# Mutating a nanobody against yeast YDL144C

The target was the uncharacterized protein YDL144C from Saccharomyces cerevisiae.

Target sequence: MSRILVIGAGGVGVITALSLWLKKESDVSLVVRSDYDRVLKHGYTIESCDYGRLEGWRPHHIYSSVEDAASAADNQGYNYIVVTTKNIIDGPVNSRVSNIIRPVLEKNKELHGPQLTTHILLVQNGIDIEKEIWAEFPREQYRYTVLSGIQLIGSTKIGSGHISQVGQDHLSCGAFDPQDAAAIQAANDFVRMYSNEGQNFVEFDPRVRYSRWKKLLYNAAINTSTALVGLDVPRCLEFGVNKKSTEIEVFHPAMREIIAIAASEGIIIEEEFITMFTEITRKKVFKPSMCVDCEKGQLMELEVILGNPIRIAKRNGVATPTLSILYNLLVLVQAKLKERKGLLKFDEKTATLVDE

Starting nanobody, numbered sequentially rather than by an antibody scheme: QLQLVESGGGLVQAGGSLRLSCTASGSTESMGWFRQGPGKEREFVAVISGSGGKTYYVDSVKGRFTISRDNAKNTLYLQMNSLKSEDTAVYYCAARGYEGWSFDYWGKGTRVTVSS

Here is the predicted structure of the unmutated complex.
């Protein structure tokens, strides 16, 4: 029986915990920060297109923090750590994935030493997201694997303890290191534990890097553009000059640049995906996740979606005129959000940043 | 310890052709060509998939350069036609191993000089 800790209790995290709980093959723990007291008293109300309506639902365990989950008296060590939080590498240090998971990795090592391999599943957007884990946790000191979860789901927290899932759950799970046999096995095991008799769709992903670069076409072109202007995808397309300029002058060039960068890393993405990703949300009146985050005053996953690919492009000599404009404008939007949160201060008398 | 050895560089007049070769010491996944012109940063040129069925070229060489591979010989080729002075560079062969995430293996390069 696998012990699973899900970190992050937004729409994705709660449905992930529910799917694992329904399978009855796992001991499921969830870190529920701001909603902890509400969920402790009343459980979740879940309206799911996949799993139906649930009232008063809780996983086997809930905690108010990762440290509390790690230090719990009945903690026997977690086999899986499932990270569903946003990855804001330019944000507060305590929001770094390595810092978030460290208490669990240390506790697992204290309890079991080398006998427990910890499987870290990153259900987060972007590329190069695994590199922080490898840099911060040397393999000679820690026993772990790093897995990739690409989840396509329409699930949103619509109130305290209230989750609405209107889009079917699709999860692709694989190993970041394609030669790590333990990681491959752990990914296949997670696919089995997550699968719910056709109610969801989950598969093993043998080509994690290809899949993440492919999804980046949408994230780097559409998530970013909609976040910058505060519009849903249909409005971005219909408001363009002659109803064409947004896709022809913004979306398609950004996607072509991502294809070029992936190619310079040895990953060839078919150009047909430019049309596919432009069309899949053309008629769906909703805002992509980065746009929603920005409107809620939350920091964006800017570096893992745009910053990292641009840095790869510079290293490999690939031109990114469209991505660079989007990135630099969104850097300003991110700074505005940081200023509102008190993470950045500007001295108006000197017209300079404070602490310089 | 995969090793890559380029050959076929030389001096050629503008409008001319050259064919570069790169022999790998073992099997590879994707292989590609990069180049570094005088006083410039290294830049990506072209890539071919492990099977040889898919290719990608940067716009500046598309239609003039052809990348190919012979997997029985572990050899990568770059046929360069209609050469221009701006194609003058050291050309590097790069390979992705089956274990790798990016181009981790590099040759020492072969010099191509295009005279006007």
């Amino acid at each position: 029986m696998s012990r699973i800790l899900v970190i992050g209790a937004g729409g994705v995290g709660v449905i992930t915990a529910l799917s694992l709980w329904l399978k009855k093959e796992s001991d499921v723990s969830l870190v529920v920060r701001s909603d902890y007291d509400r969920v402790l008293k009343h459980g979740y109300t879940i309206e799911s297109c996949d799993y139906g309506r649930l009232e008063g639902w809780r996983p086997h365990h809930i905690y108010s923090s990762v440290e509390d989950a790690a230090s719990a008296a009945d903690n026997q060590g977690y086999n899986y750590i499932v990270v569903t939080t946003k990855n804001i590498i330019d944000g507060p240090v305590n929001s770094r994935v390595s810092n978030i998971i460290r208490p669990v990795l240390e506790k697992n090592k204290e309890l079991h030493g080398p006998q427990l391999t910890t499987h870290i599943l990153l259900v987060q957007n972007g590329i190069d997201i695994e590199k922080e884990i490898w840099a911060e946790f040397p393999r000679e000191q820690y026993r772990y694997t790093v897995l990739s979860g690409i989840q396509l789901i329409g699930s949103t927290k619509i109130g305290s303890g209230h989750i609405s899932q209107v889009g079917q759950d699709h999860l692709s799970c694989g190993a970041f290191d394609p030669q790590d046999a333990a990681a491959i096995q752990a990914a296949n095991d997670f696919v089995r534990m997550y699968s719910n008799e056709g109610q969801n769709f989950v598969e093993f992903d043998p080509r994690v890097r290809y899949s993440r670069w492919k999804k980046l076409l949408y994230n780097a072109a559409i998530n970013t553009s909609t976040a910058l202007v505060g519009l849903d995808v249909p409005r971005c397309l219909e408001f363009g000059v002659n109803k064409k300029s947004t896709e022809i002058e913004v979306f398609h060039p950004a996607m072509r640049e991502i294809i070029a960068i992936a190619a310079s890393e040895g990953i060839i993405i078919e150009e047909e995906f430019i049309t596919m990703f432009t069309e899949i949300t053309r008629k769906k009146v909703f805002k992509p996740s980065m746009c929603v985050d920005c409107e809620k005053g939350q920091l964006m996953e800017l570096e893992v979606i745009l910053g990292n690919p641009i840095r790869i492009a510079k290293r490999n000599g690939v031109a990114t005129p469209t991505l660079s404009i989007l990135y630099n404008l969104l850097v300003l939007v991110q700074a505005k959000l940081k200023e509102r949160k008190g993470l950045l201060k500007f001295d108006e008398k000197t017209a300079t940043l404070v602490d310089e | 310890q995969l090793q890559l050895v380029e050959s076929g560089g030389g001096l050629v007049q503008a409008g001319g052709s050259l064919r570069l070769s790169c022999t790998a010491s073992g099997s590879t996944e994707s292989m590609g060509w990069f180049r570094q012109g005088p006083g410039k940063e290294r830049e990506f040129v072209a890539v071919i998939s492990g099977s040889g069925g898919k290719t990608y070229y940067v716009d500046s060489v598309k239609g003039r350069f052809t990348i190919s591979r012979d997997n029985a010989k572990n050899t990568l080729y770059l046929q360069m036609n209609s050469l221009k002075s701006e194609d003058t560079a050291v050309y590097y062969c790069a390979a992705r191993g089956y274990e790798g995430w990016s181009f981790d293996y590099w040759g020492k390069g072969t010099r191509v000089t295009v005279s006007s």

All structures and effects on binding described here were inferred by computation, and none was observed in an experiment.

## 1. S27→F

The binder's S27 had no stable contact with the target. With phenylalanine there, the variant ranked slightly lower than the starting design, which remained the current lead. F27 found no partner either, so the larger ring apparently had nothing to offer the interface. Elsewhere, binder E99 lost its contact with target Q179.

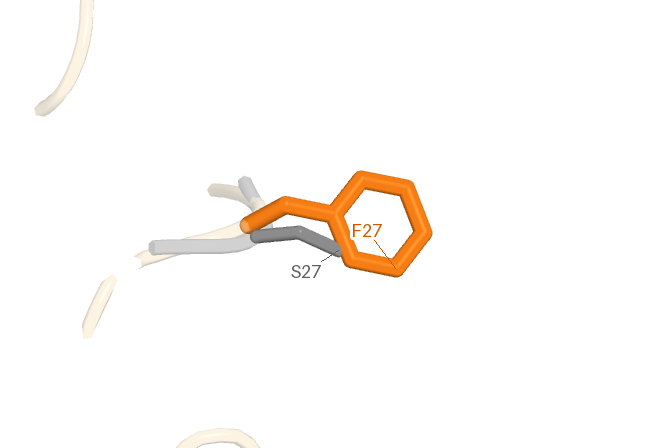
S27→F, with the old side chain in gray and the new one in orange; target residues, blue in close-ups, are too distant to appear here. These views use one predicted model apiece and draw its polar contacts as dashes; some don't hold up in repeat predictions, and the text doesn't count them.

## 2. S30→A/A95→R

Binder S30 rested against target G266 and hydrogen-bonded to its backbone, while binder A95 made no lasting contact. Predicted affinity fell sharply, and both mutations were dropped. The complex could not be modelled reliably, leaving no new contacts to interpret. Alanine cannot make the serine's side-chain hydrogen bond, and a bulky arginine at the base of CDR3 may have disturbed that loop, but the two effects were not separated.

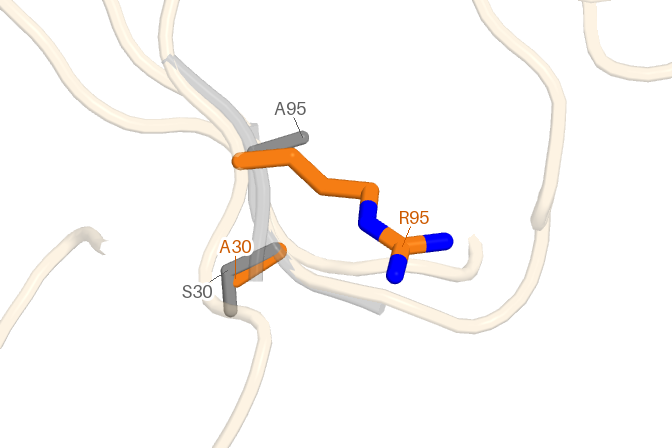
S30→A/A95→R, with the old binder superimposed on the new pose and no target residue near enough to draw.

## 3. S30→A/S102→N

This variant again removed the hydroxyl that bonded to target G266, and also replaced binder S102, which grazed target R209 and E265. It was probably a weaker binder by prediction and was not kept. A30 still touched G266 without the hydrogen bond, and N102 bonded to R209. The pose shifted, and binder E99 lost target Q179. The new bond may not have made up for those losses.

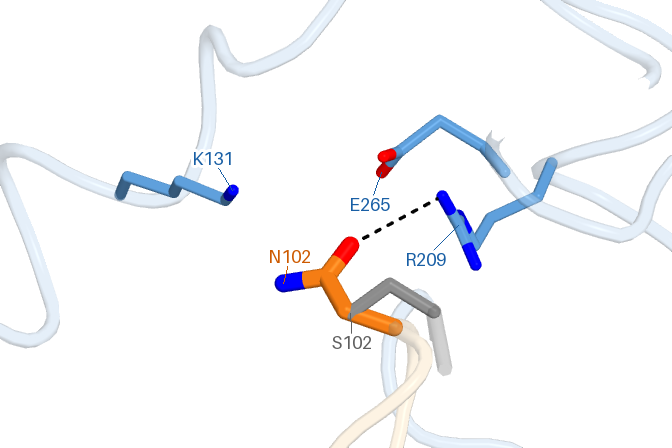
S102→N with target K131, R209 and E265.

## 4. E99→S

Binder E99 lay against target Q179. Predicted affinity rose with serine, and this variant became the current lead. S99 kept the Q179 contact, while binder W101 gained packing against target E130. Since target D177 sits in the same loop as Q179, removing a nearby negative charge may have eased repulsion.

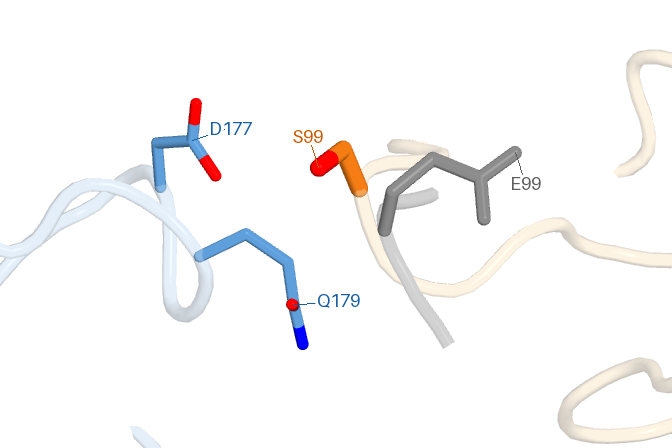
E99→S with target D177 and Q179.

## 5. S99→E/W101→Y

In the current lead, S99 touched target Q179. Binder W101 nestled among target E130, K131, W134, F176 and R209, hydrogen-bonding to E130 and, through its backbone, to R209. The double mutant ranked about the same, so the lead stood.

E99 only brushed target D177 and Q179. Y101 preserved the tryptophan's contacts except K131 and added a hydrogen bond to the F176 backbone. Tyrosine thus seemed a workable substitute, and it may have offset the return of glutamate.

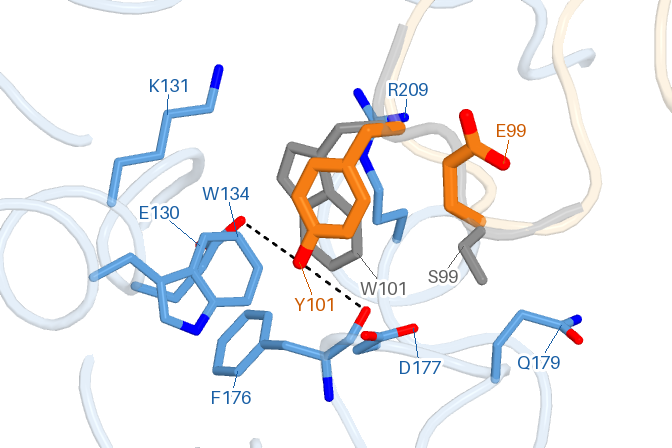
S99→E/W101→Y with target E130, K131, W134, F176, D177, Q179 and R209.

## 6. G97→D/S99→E

Binder G97 had no regular partner, and binder S99 leaned on target Q179. Making both acidic lowered predicted affinity slightly, and the variant was set aside. D97 made no stable contact, E99 just reached target P178, and binder W101 lost its packing against target E130. That looked like a reversal of variant 4, although a contribution from D97 could not be excluded.

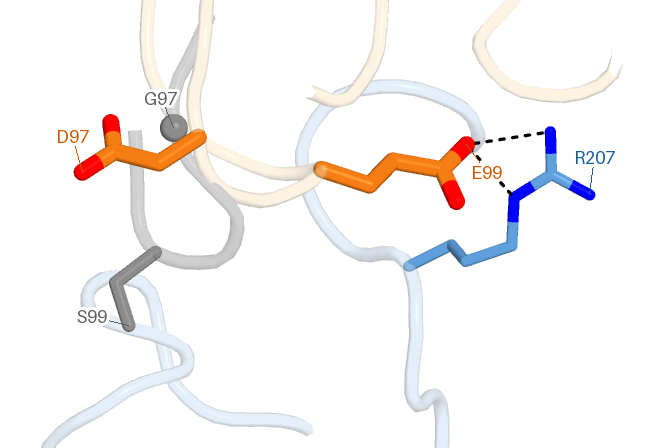
G97→D/S99→E with target R207, the old binder superimposed on the new pose.

## 7. G50→D/W101→R/F103→W

Binder G50 had no steady partner, W101 occupied its site around target E130, W134 and R209, and binder F103 covered target S264, E265 and G266. Predicted affinity was essentially unchanged, and the current lead was retained.

D50 stayed off the target. R101 touched W134 and formed a salt bridge with target D177, but sat near the positive target R139. W103 kept the phenylalanine's contacts and bonded to the S264 backbone. Binder R96 and Y98 gained hydrogen bonds to target E265 and Q179, respectively, while binder S99 lost Q179. The polar gains may have balanced the lost aromatic packing.

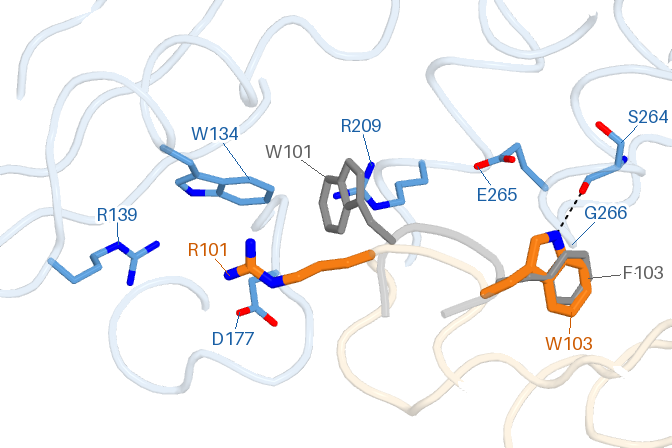
W101→R/F103→W with target W134, R139, D177, R209, S264, E265 and G266.

## 8. G50→D/S99→T/W101→R

The same mutations of the binder's uncontacted G50 and well-packed W101 were now combined with threonine in place of S99, the neighbour of target Q179. The variant ranked slightly higher and became the current lead. D50 had no stable contact, T99 skimmed target D177 and Q179, and R101 rested only on target W134. These sparser contacts did not explain the gain.

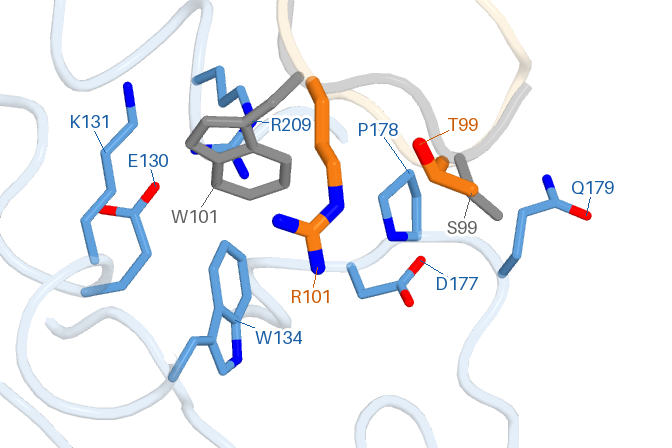
S99→T/W101→R with target E130, K131, W134, D177, P178, Q179 and R209.

## 9. S49→D/D50→S/Y98→W/T99→S

On the binder, S49 grazed target I268 and D50 had no partner. Binder Y98 lay against target Q179 and bonded to it through its own backbone, while T99 lightly touched target D177 and Q179. The result was expected to be a slightly stronger binder, and all four mutations were carried forward.

Contacts at positions 49 and 50 were unchanged. W98 stayed against Q179 without the backbone bond, and S99 touched Q179 and hydrogen-bonded to D177. That pairing of a small hydroxyl with a carboxylate was a plausible contributor, though it was not tested alone.

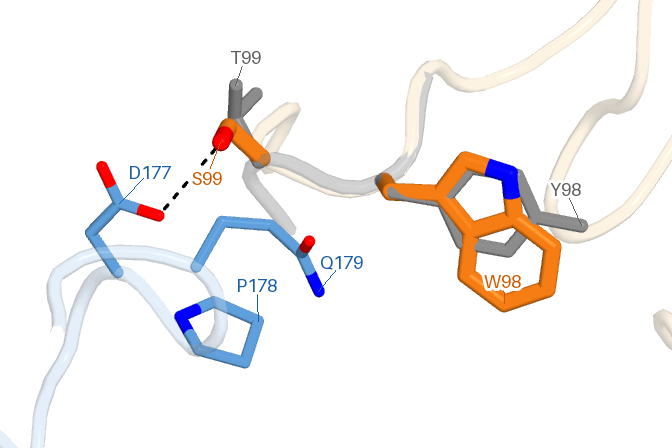
Y98→W/T99→S with target D177, P178 and Q179.

## 10. D49→S/S50→D/V58→I

Binder D49 had only a glancing contact with target I268, and binder S50 and V58 had no stable ones. The ranking hardly moved, and the current lead stayed. S49 brushed I268 in the same way, while D50 and I58 found no partners. This suggested that the previous gain owed more to positions 98 and 99.

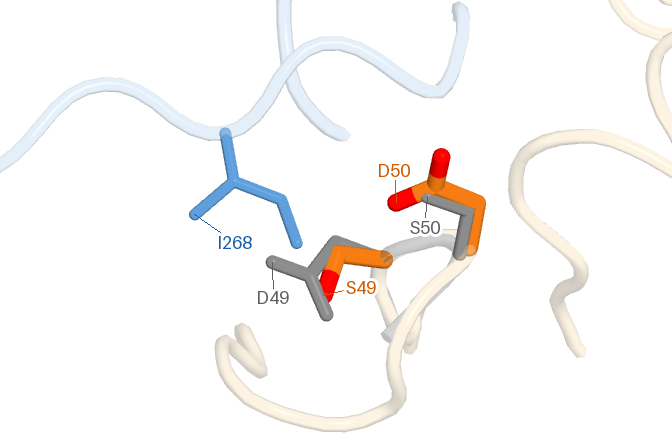
D49→S/S50→D with target I268.

## 11. E29→D/D49→S/S50→D

The same two reversions were joined by a shortening of binder E29, which just reached target G266. Predicted affinity held level, and nothing was adopted. D29 lost that marginal contact, S49 and D50 behaved as before, and binder R96 gained a hydrogen bond to the backbone of target E265. The mutated positions seemed too peripheral to matter much.

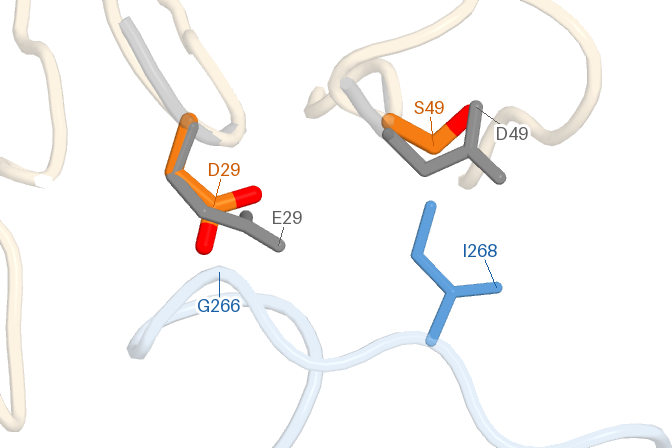
E29→D/D49→S with target G266 and I268.

## 12. G100→S

Binder G100 made faint contact with target R209. The serine variant ranked alongside the current lead and did not replace it. S100 touched R209 just as faintly, so the loop apparently tolerated a small side chain without profiting from it.

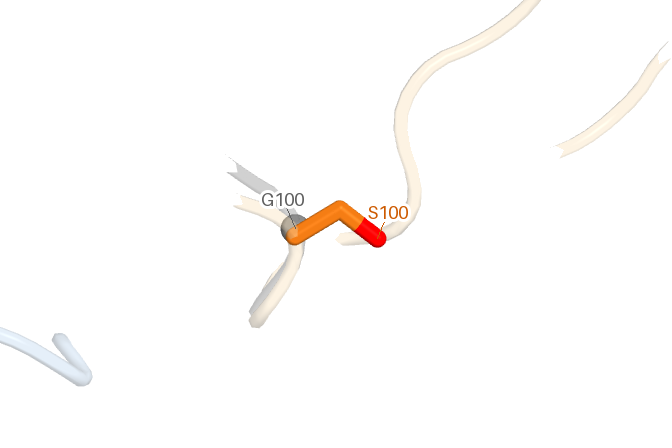
G100→S, with no target residue near enough to draw.

## 13. D49→S/S50→D/S99→H

Besides reverting the two peripheral positions, this variant replaced binder S99, which bonded to target D177 and touched target Q179. It was expected to bind about as well as the current lead, which was kept. H99 preserved the hydrogen bond and lay against both residues. Histidine, also a hydrogen-bond donor, could apparently do the serine's job.

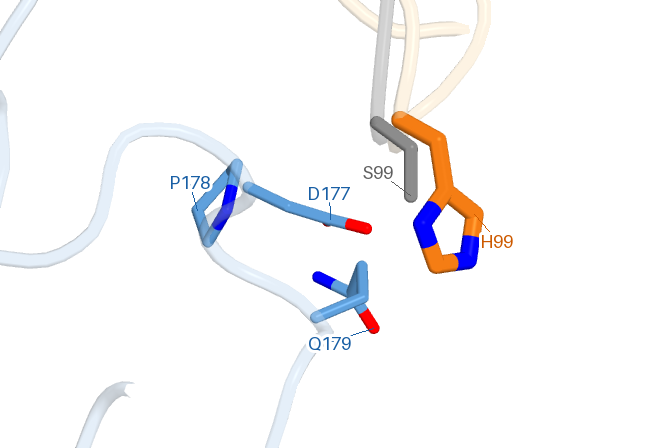
S99→H with target D177, P178 and Q179.

## 14. S102→N

In the current lead, S102 only skimmed target E265. Predicted affinity fell with asparagine, and the mutation was discarded.

N102 pressed against E265 and hydrogen-bonded to it. Binder R96, W98 and G100 also gained hydrogen bonds, to target G266, Q179 and R209, respectively. However, binder S99 lost its bond to target D177, and binder R101 lost its packing against R209, although it also escaped the positive charge of target K131. The larger side chain may have rearranged CDR3 at a net cost, which would also fit variant 3.

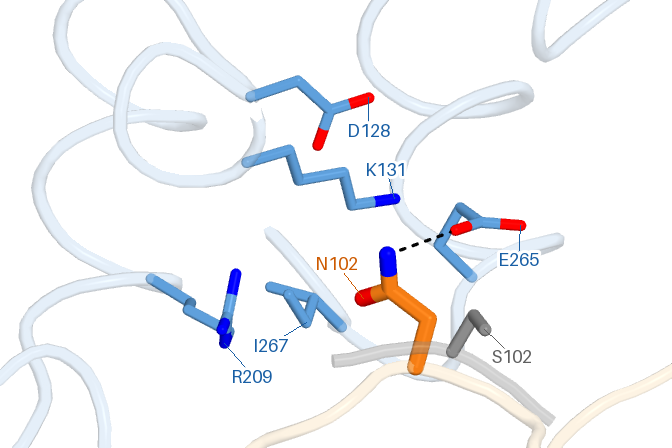
S102→N with target D128, K131, R209, E265 and I267.

## The final design and what the predictions favor

Variant 9 was the best overall and ranked far higher than the starting nanobody, from which it differed by S49→D/G50→S/Y98→W/E99→S/W101→R.

Final sequence: QLQLVESGGGLVQAGGSLRLSCTASGSTESMGWFRQGPGKEREFVAVIDSSGGKTYYVDSVKGRFTISRDNAKNTLYLQMNSLKSEDTAVYYCAARGWSGRSFDYWGKGTRVTVSS

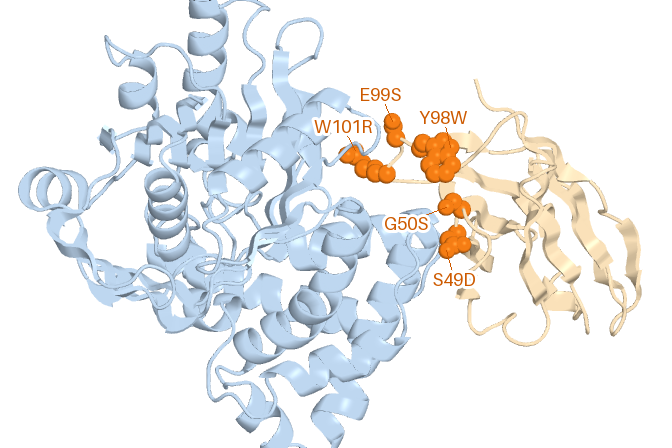
The final complex, with the target in pale blue, the binder in pale orange and the side chains that differ from the start as orange spheres.

Much of the confidently predicted interface was present from the start. Binder F44, V47, Y56 and F103 covered the target's helix and loop from I259 to I268. Binder F34, E43 and F44 met target N316 to V318, with a backbone hydrogen bond between F44 and N316. Binder S30 bonded to target G266, and binder K54 formed a salt bridge with target E270. The models favor keeping this largely aromatic face and its polar anchors, although only positions 30 and 103 were varied.

In the binder's CDR3, the predictions favor an aromatic residue at 98 against target Q179, a neutral donor such as serine or histidine at 99 for target D177, and serine at 102. Position 101 accepted tryptophan, tyrosine or arginine, all large side chains able to donate a hydrogen bond. The final R101 formed a salt bridge with target E130 and lay along target K131 and R209 despite their like charge.

The predictions argue against glutamate at binder position 99, asparagine at 102 and, mildly, phenylalanine at 27. They most strongly disfavor S30→A combined with A95→R.